Nanobody substitutions against a cupin superfamily protein

The target is a mannose-6-phosphate isomerase-like protein (cupin superfamily) from Alphaproteobacteria.

Target sequence: MRLLLALAGGSLAHFELPAGAVSHAVTHRTVEELWYVVAGAARLWRRAGSEERIEPLAPGTAVTIPLGTAFQFRAEGDEPFAFVAVTMPPWPGADEAVAVEGPWTATVSAGR

Starting nanobody, numbered sequentially along the chain: QVQLVESGGGLVQAGGSLKVSCAASGRPVSSLVMAWFRQAPGKEREFVSGIYLGGYTLYADSVKGRFTISRDNTKNTVSLQMDSLKPEDTAVYYCAASIFAYSDNIRPSDYDYWGQGTQVTVSS

Predicted starting complex, target first:
Amino acid sequence: MRLLLALAGGSLAHFELPAGAVSHAVTHRTVEELWYVVAGAARLWRRAGSEERIEPLAPGTAVTIPLGTAFQFRAEGDEPFAFVAVTMPPWPGADEAVAVEGPWTATVSAGR
Amino acid sequence: QVQLVESGGGLVQAGGSLKVSCAASGRPVSSLVMAWFRQAPGKEREFVSGIYLGGYTLYADSVKGRFTISRDNTKNTVSLQMDSLKPEDTAVYYCAASIFAYSDNIRPSDYDYWGQGTQVTVSS
């Protein structure tokens, strides 16, 4: 994750996965997010309580990550997957993401 | 868990008005994406109108200017005021809800919770 900008109410970040990579499954302690996909394709898993979905992501797709949502995403195809995200409140740092169990085995190093 | 109960359906003459309401329980309507869908006999369920957490509203082209969606956070309800009704508006009207949003949220698969529906019949 690369932080780009911030205001008092939120942060703007750029996220990128290498082609075919799988993120860690996480939940956030304090932030909710809006995503806008800018490149590549992915699948997104989201769970909140008993609600659970897996949905395709492509450029122009927008999604919400409500507070307390467990989520994981995996890049599909031969290109890197990238999105911009707004975090609300502003991104607080490395302790924000908490590991959870997700549907896929992560392939990326430690981090978000 | 979210439970949804529609009410207010009935028979109305063409050109008339009707209001259907959806009572939600389990979560505040302010924390949900809420929508109305309808299904006419022999047709697939189609999007009518939606209201998102921030109060932004969306309408199918066939109902724009005639239908108004509204939310009452105190009563925990979402309502659809239907004016200038036409026979082609005859359908079962369903309330739907979701915690998550996915782009414009106009597909039935975008919603996890559904009411049982209320019949609206518009006679010519």

All structures and effects here come from comparing computed models of the complex, and none has been measured.

The first candidate changes the binder's Phe100 to Pro and Tyr102 to Gly, both in CDR3, and is predicted to weaken binding sharply. In the starting design, Phe100 lies against the target's Arg46, Arg47, Ala48, Glu51, Arg53, Pro66 and Thr69. Tyr102 rests on Glu55, Pro56, Thr61 and Val63 and hydrogen bonds to the Pro56 backbone. Without these rings the nanobody has no reliable placement, though the damage cannot be divided between the substitutions.

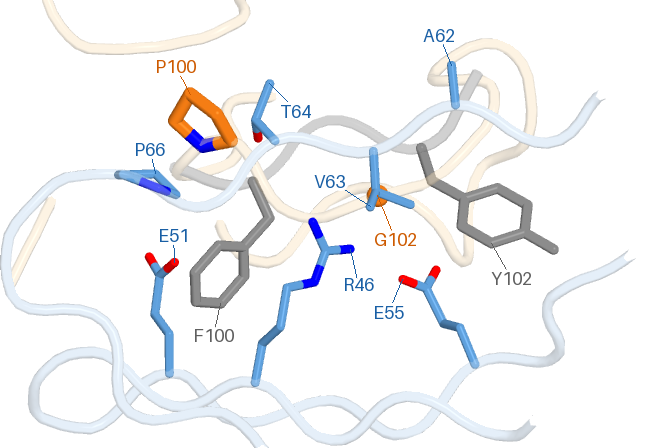
Phe100 to Pro and Tyr102 to Gly, laid onto the earlier pose near target Arg46, Glu51, Glu55 and Val63, with old side chains gray, new ones orange and target residues blue. Dashes in these pictures mark polar contacts in a single prediction; only those that persist from model to model count as bonds in the text.

Changing Tyr113 to His in CDR3 is predicted to strengthen binding. Histidine touches and hydrogen bonds to the target's Glu51 just as tyrosine does, so the contacts leave the gain unexplained. This candidate becomes the incumbent, the best design so far and the base for further substitutions.

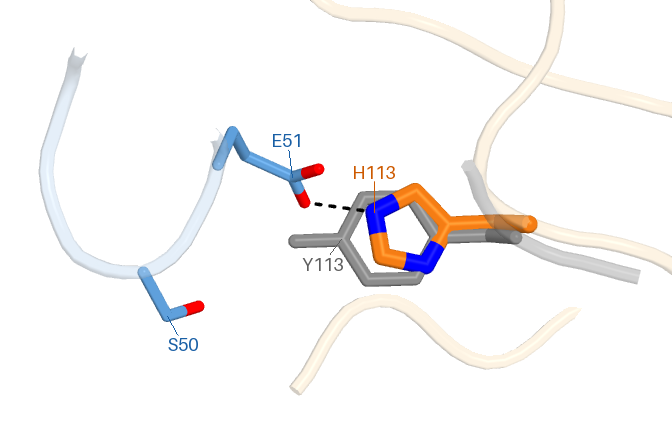
Tyr113 to His beside target Ser50 and Glu51.

Phe100 to Tyr together with Ala101 to Asn is predicted to weaken binding greatly. The incumbent's Ala101 sits against the target's Thr64, pairs with it backbone to backbone, and also uses its main chain to hydrogen bond to Arg46. Both substitutions add polar atoms to a closely fitted stretch, and either could be why no dependable pose emerges.

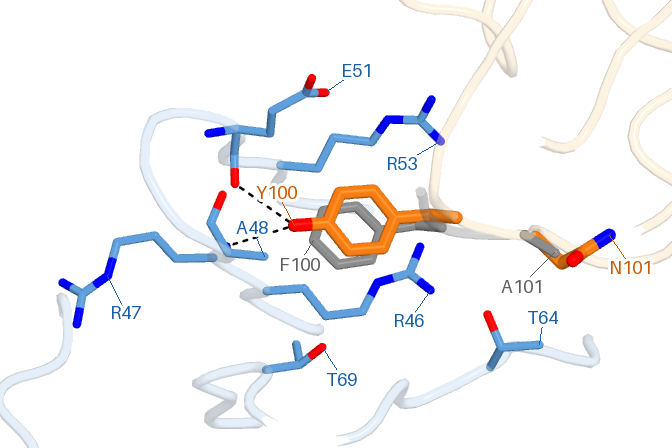
Phe100 to Tyr and Ala101 to Asn among target Arg46, Glu51, Arg53 and Thr64.

Ala101 to Asn alone is also predicted to weaken binding greatly. The pose is again uncertain, so this substitution is sufficient for a large loss. Backbone pairing holds the chains close together, and a side chain larger than alanine's methyl probably fits poorly against the target's Thr64.

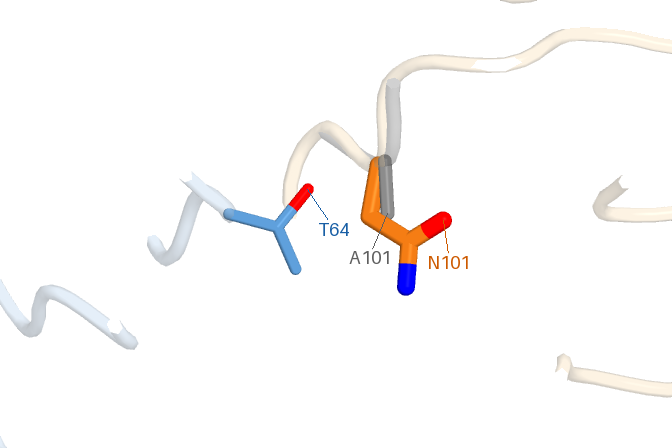
Ala101 to Asn next to target Thr64.

With Phe100 to Ile, binding is predicted to weaken severely. The broad contact from the target's Arg46 across to Thr69 gives way to an unsettled pose. Hydrophobicity alone is evidently not enough: a flat ring can lie along arginine and glutamate side chains in a way that a short, branched group probably cannot.

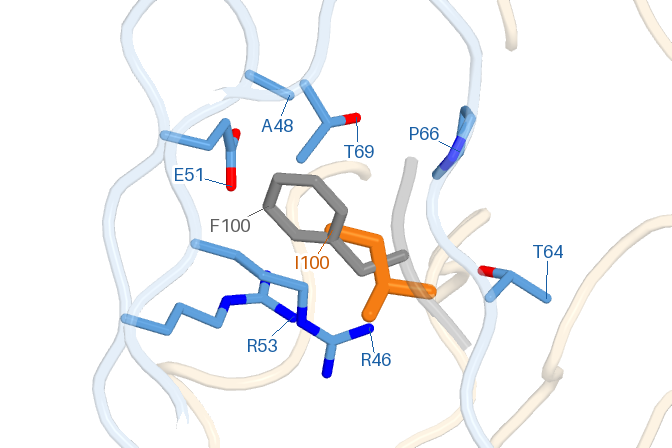
Phe100 to Ile amid target Arg46, Ala48, Glu51, Arg53 and Pro66.

Ser103 to Phe, also in CDR3, is predicted to weaken binding by a wide margin. Serine pairs its backbone with the target's Ala62 and also hydrogen bonds to that backbone through its side chain. Phenylalanine keeps the main-chain pairing and reaches Gly60 and Thr61, but has no hydroxyl. The added contact apparently cannot make up for losing a small, well-placed polar group.

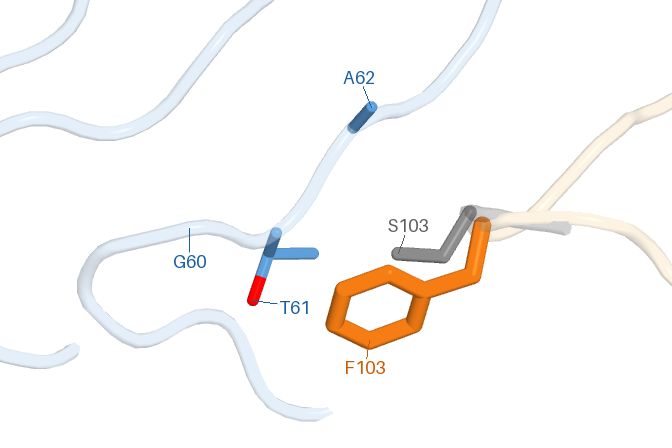
Ser103 to Phe beside target Gly60, Thr61 and Ala62.

For Phe100 to Asn, the prediction is much weaker binding. No trustworthy pose remains from which to read new contacts. An amide could in principle hydrogen bond to the target's Arg46 or Glu51, but this site seems to depend on the surface that the phenyl ring covers.

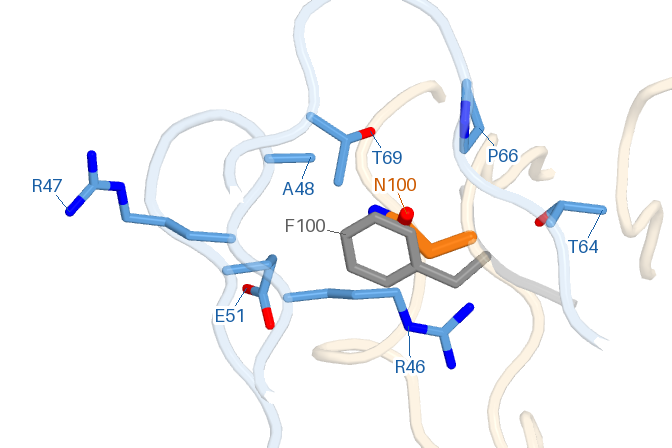
Phe100 to Asn among target Arg46, Arg47, Glu51 and Pro66.

Combining Ser98 to Tyr with His113 to Lys, both in CDR3, is predicted to weaken binding drastically. In the incumbent, Ser98 hydrogen bonds to the target's Arg53 and His113 to Glu51. Lysine might seem a natural partner for glutamate, yet the candidate cannot be placed with confidence. Crowding by the new tyrosine is plausible, but neither substitution is isolated.

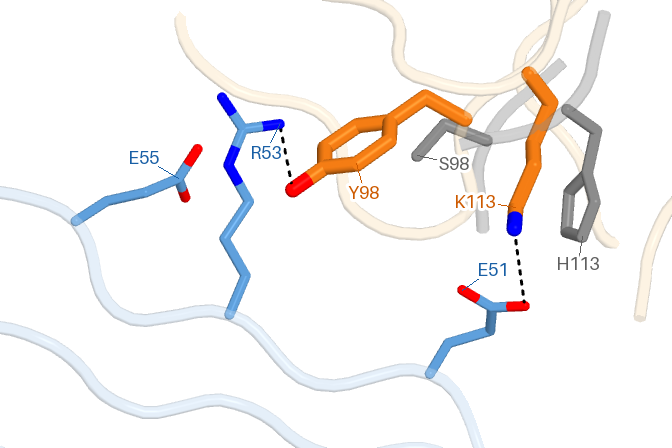
Ser98 to Tyr and His113 to Lys near target Glu51, Arg53 and Glu55.

Asp112 to Tyr in CDR3 is predicted to strengthen binding. Aspartate forms a salt bridge with the target's Arg53, but also presses its negative charge against Glu51. Tyrosine gives up the bridge, lies against Ser50 and Glu51, and hydrogen bonds to the Ser50 backbone. Other hydrogen bonds appear too, from the binder's Ser98 and Ile99 backbone to Glu51, and from its Ser109 backbone to Arg53. Relieving the repulsion probably lets the loop settle around Glu51. This candidate is the new incumbent.

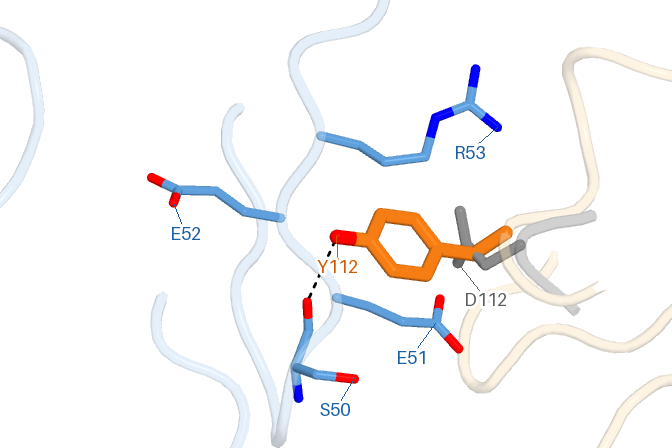
Asp112 to Tyr beside target Ser50, Glu51 and Arg53.

Ile99 to His in CDR3 is predicted to leave binding about the same. Isoleucine touches the target's Ala48 and Glu51. Histidine keeps the Ala48 contact and the backbone hydrogen bond to Glu51, while trading the packing against Glu51 for a side-chain hydrogen bond. The exchange seems to be even, and the incumbent stays.

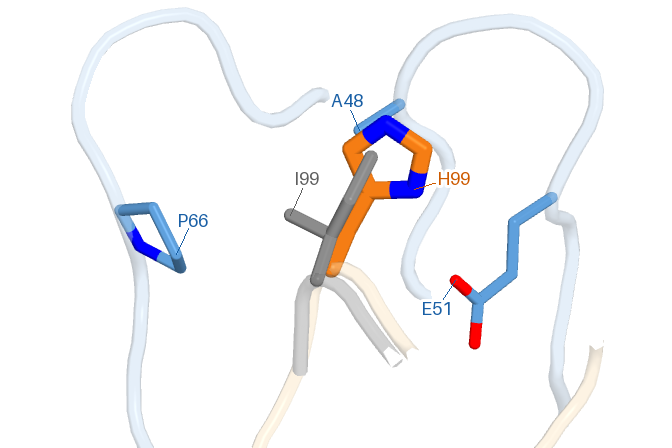
Ile99 to His near target Ala48, Glu51 and Pro66.

Ala101 to Tyr with Tyr102 to Phe is predicted to weaken binding substantially. Tyr101 still touches the target's Thr64, but the backbone-to-backbone pairing with it is gone. Phe102 stays against Glu55, Thr61 and Val63 and loses the hydrogen bond to Pro56. Bulk at 101 is the likelier cause, given the asparagine result, although the pair cannot prove it.

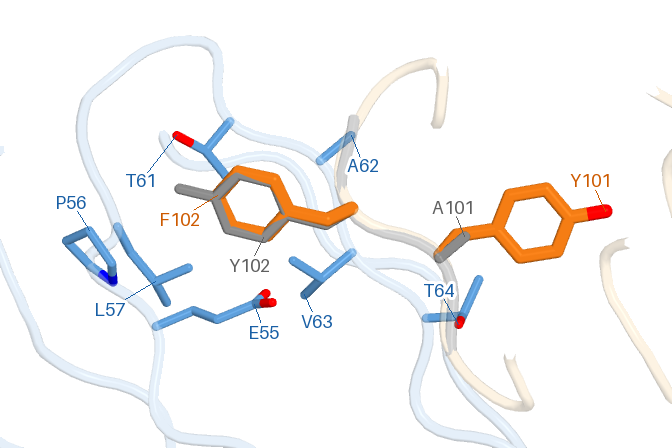
Ala101 to Tyr and Tyr102 to Phe along target Glu55, Pro56, Val63 and Thr64.

Ile99 to Arg is predicted to weaken binding. Arginine preserves the contacts with the target's Ala48 and Glu51, including the backbone hydrogen bond, but gains no salt bridge. The contacts show no clear cause, though an unpaired charge may be costly on this arginine-rich surface.

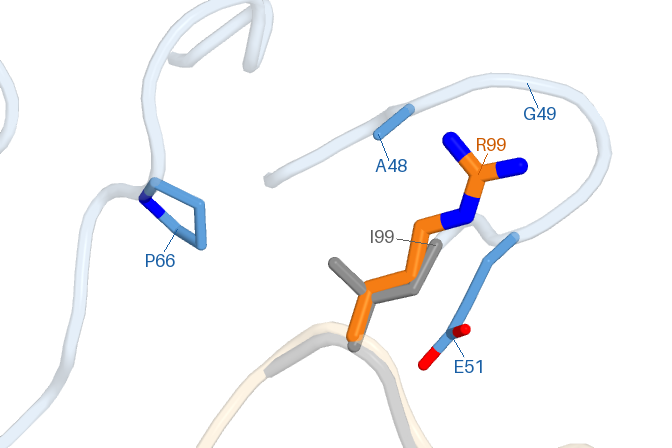
Ile99 to Arg near target Ala48, Glu51 and Pro66.

Changing the binder's Leu53 to Gln in CDR2 and His113 to Tyr is predicted to strengthen binding. Neither leucine nor glutamine makes lasting contact with the target. His113 only grazes the target's Ser50 and Glu51 in the incumbent, whereas the restored tyrosine hydrogen bonds to Ser50. The preferred residue at 113 may have shifted now that Tyr112 lies against Glu51, but an indirect contribution from Gln53 cannot be excluded. Both substitutions carry forward into the new incumbent.

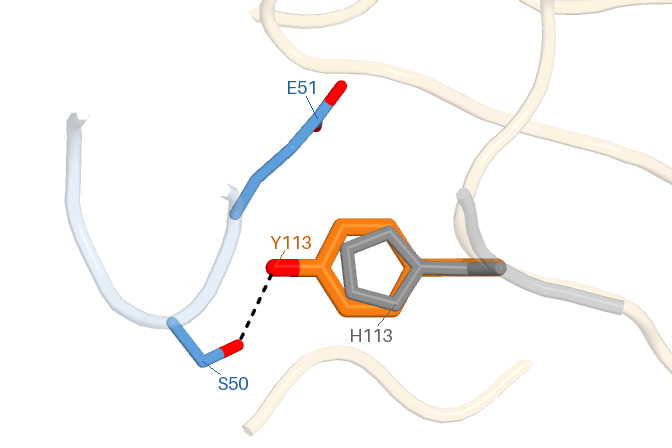
His113 to Tyr beside target Ser50 and Glu51.

With Tyr111 to Trp in CDR3, binding is predicted to weaken. Either ring only brushes the target's Arg53, and the binder's Ser103 even gains some contact with Ala62. This does not account for the loss, which might arise from how the larger ring fits within the loop.

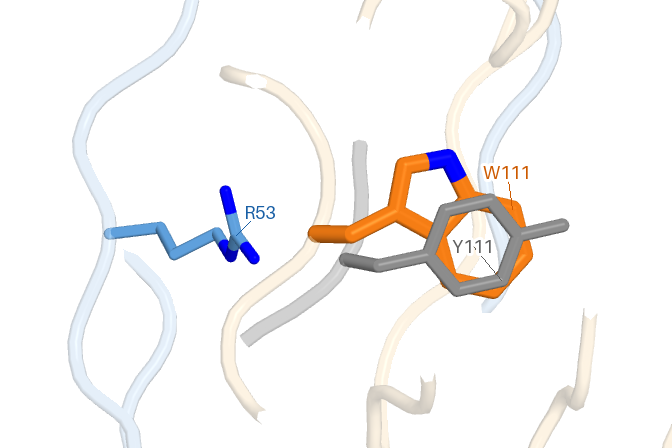
Tyr111 to Trp near target Arg53.

Tyr102 to Ile makes little predicted difference to binding. Isoleucine still covers the target's Glu55, Thr61 and Val63, although the hydrogen bond to Pro56 disappears, as does the packing of the binder's Ala101 against Thr64. Nonpolar coverage here appears to matter more than the ring or its hydroxyl. The incumbent keeps tyrosine.

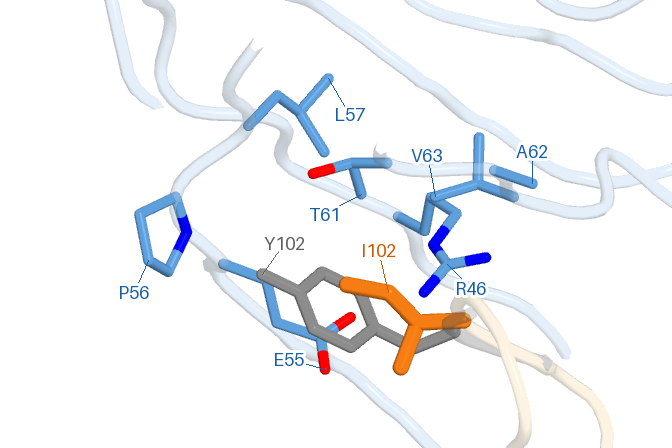
Tyr102 to Ile against target Glu55, Thr61 and Val63.

Tyr102 to Pro plus Asp110 to Gly, both in CDR3, is predicted to weaken binding heavily. Gly110 keeps the backbone hydrogen bond to the target's Arg53 and removes a negative charge near Glu55. Pro102, however, hardly reaches the target, and the binder's Ala101 loses its hydrogen bonds to Arg46 and Thr64. Proline, with its constrained backbone and missing amide hydrogen, plausibly distorts this stretch, though glycine could also loosen the loop.

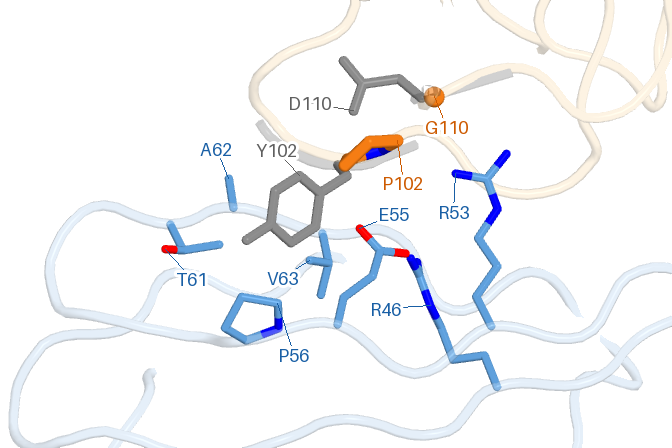
Tyr102 to Pro and Asp110 to Gly near target Arg46, Arg53, Glu55 and Ala62.

Weaker binding is predicted for Ile99 to Ala combined with Tyr102 to His. Alanine retains the backbone hydrogen bond to the target's Glu51 but no longer packs against it or Ala48. His102 still covers Glu55, Thr61 and Val63, and hydrogen bonds to Glu55 in place of Pro56. Lost packing at 99, added polarity at 102, or both could be responsible.

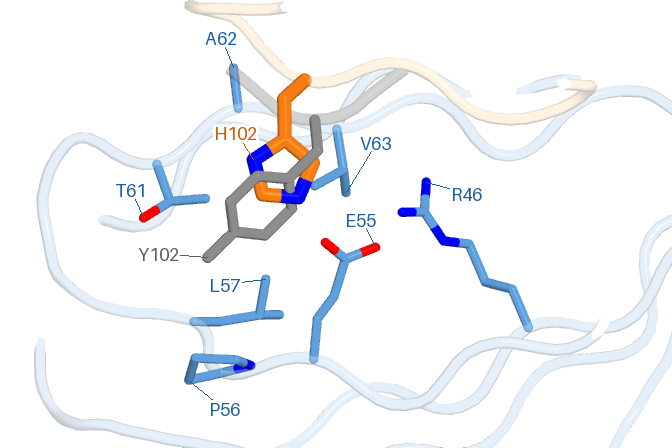
Tyr102 to His beside target Glu55, Pro56, Thr61 and Val63.

Ile99 to Met leaves predicted binding essentially unchanged. Methionine reproduces the contacts with the target's Ala48 and Glu51, suggesting that various uncharged side chains of moderate size can serve here. Isoleucine is retained.

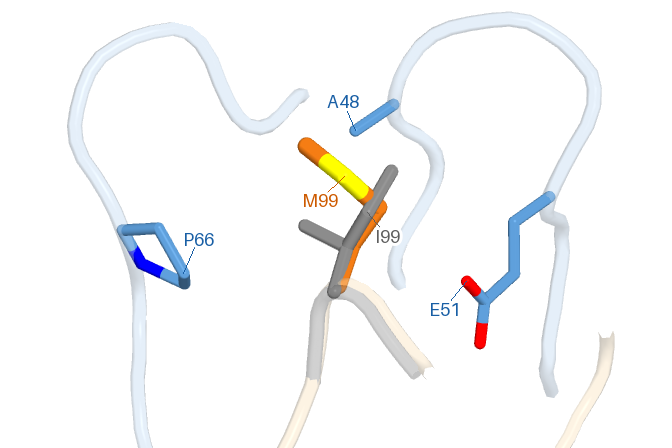
Ile99 to Met near target Ala48, Glu51 and Pro66.

Ser109 to Arg in CDR3 is predicted to have no appreciable effect on binding. Both residues hydrogen bond to the target's Arg53 through their backbone, which probably explains why the side chain matters little. The incumbent stands.

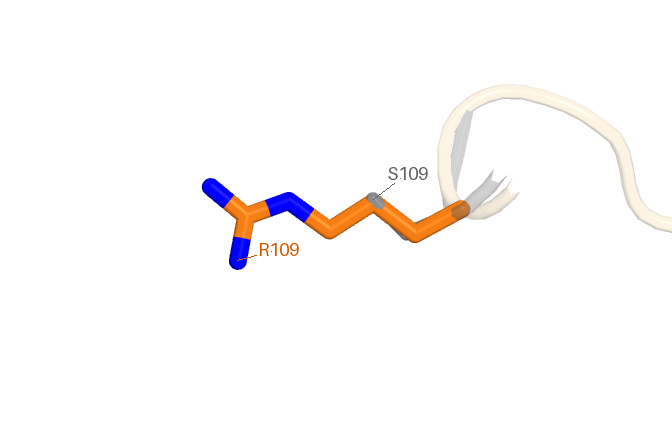
Ser109 to Arg, with no target residue close enough to be drawn.

The best design overall differs from the start by Leu53 to Gln and Asp112 to Tyr, with position 113 back at tyrosine. Its interface is modelled with confidence, and it is predicted to bind much more strongly than the starting nanobody.

Final sequence: QVQLVESGGGLVQAGGSLKVSCAASGRPVSSLVMAWFRQAPGKEREFVSGIYQGGYTLYADSVKGRFTISRDNTKNTVSLQMDSLKPEDTAVYYCAASIFAYSDNIRPSDYYYWGQGTQVTVSS

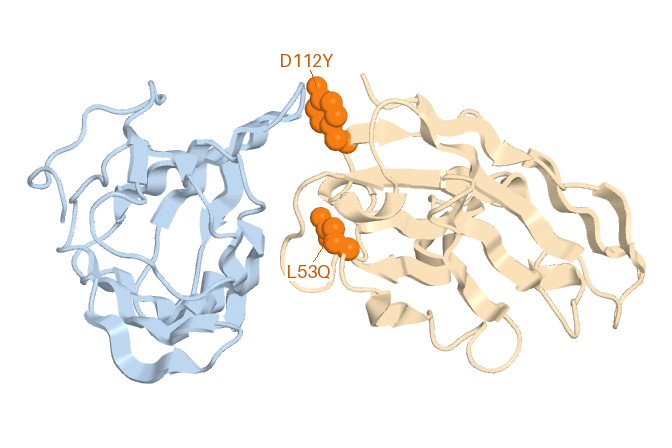
The final complex, with the target pale blue, the binder pale orange and the side chains that differ from the start shown as orange spheres.

Against this target, the predictions favor a CDR3 that lies closely along the exposed strands. Its core is Phe100, covering the patch around the target's Arg46, Glu51, Arg53 and Pro66, with a small Ala101 and Ser103 pairing with the backbone of Thr64 and Ala62. Between them, position 102 suits a sizeable hydrophobic side chain over the target's Thr61 and Val63, either tyrosine or isoleucine.

Around the target's Ser50 and Glu51, the models favor uncharged partners: Ser98 for hydrogen bonding, isoleucine, methionine or histidine at 99, and tyrosine at 112, even at the cost of a salt bridge. The best design pairs these with Tyr113, although that position seems to depend on its neighbors. The predictions argue against replacing Phe100, enlarging 101 or 103, and placing arginine at 99, tryptophan at 111 or aspartate at 112. Proline within the paired stretch also looks risky, though it appears only alongside other substitutions.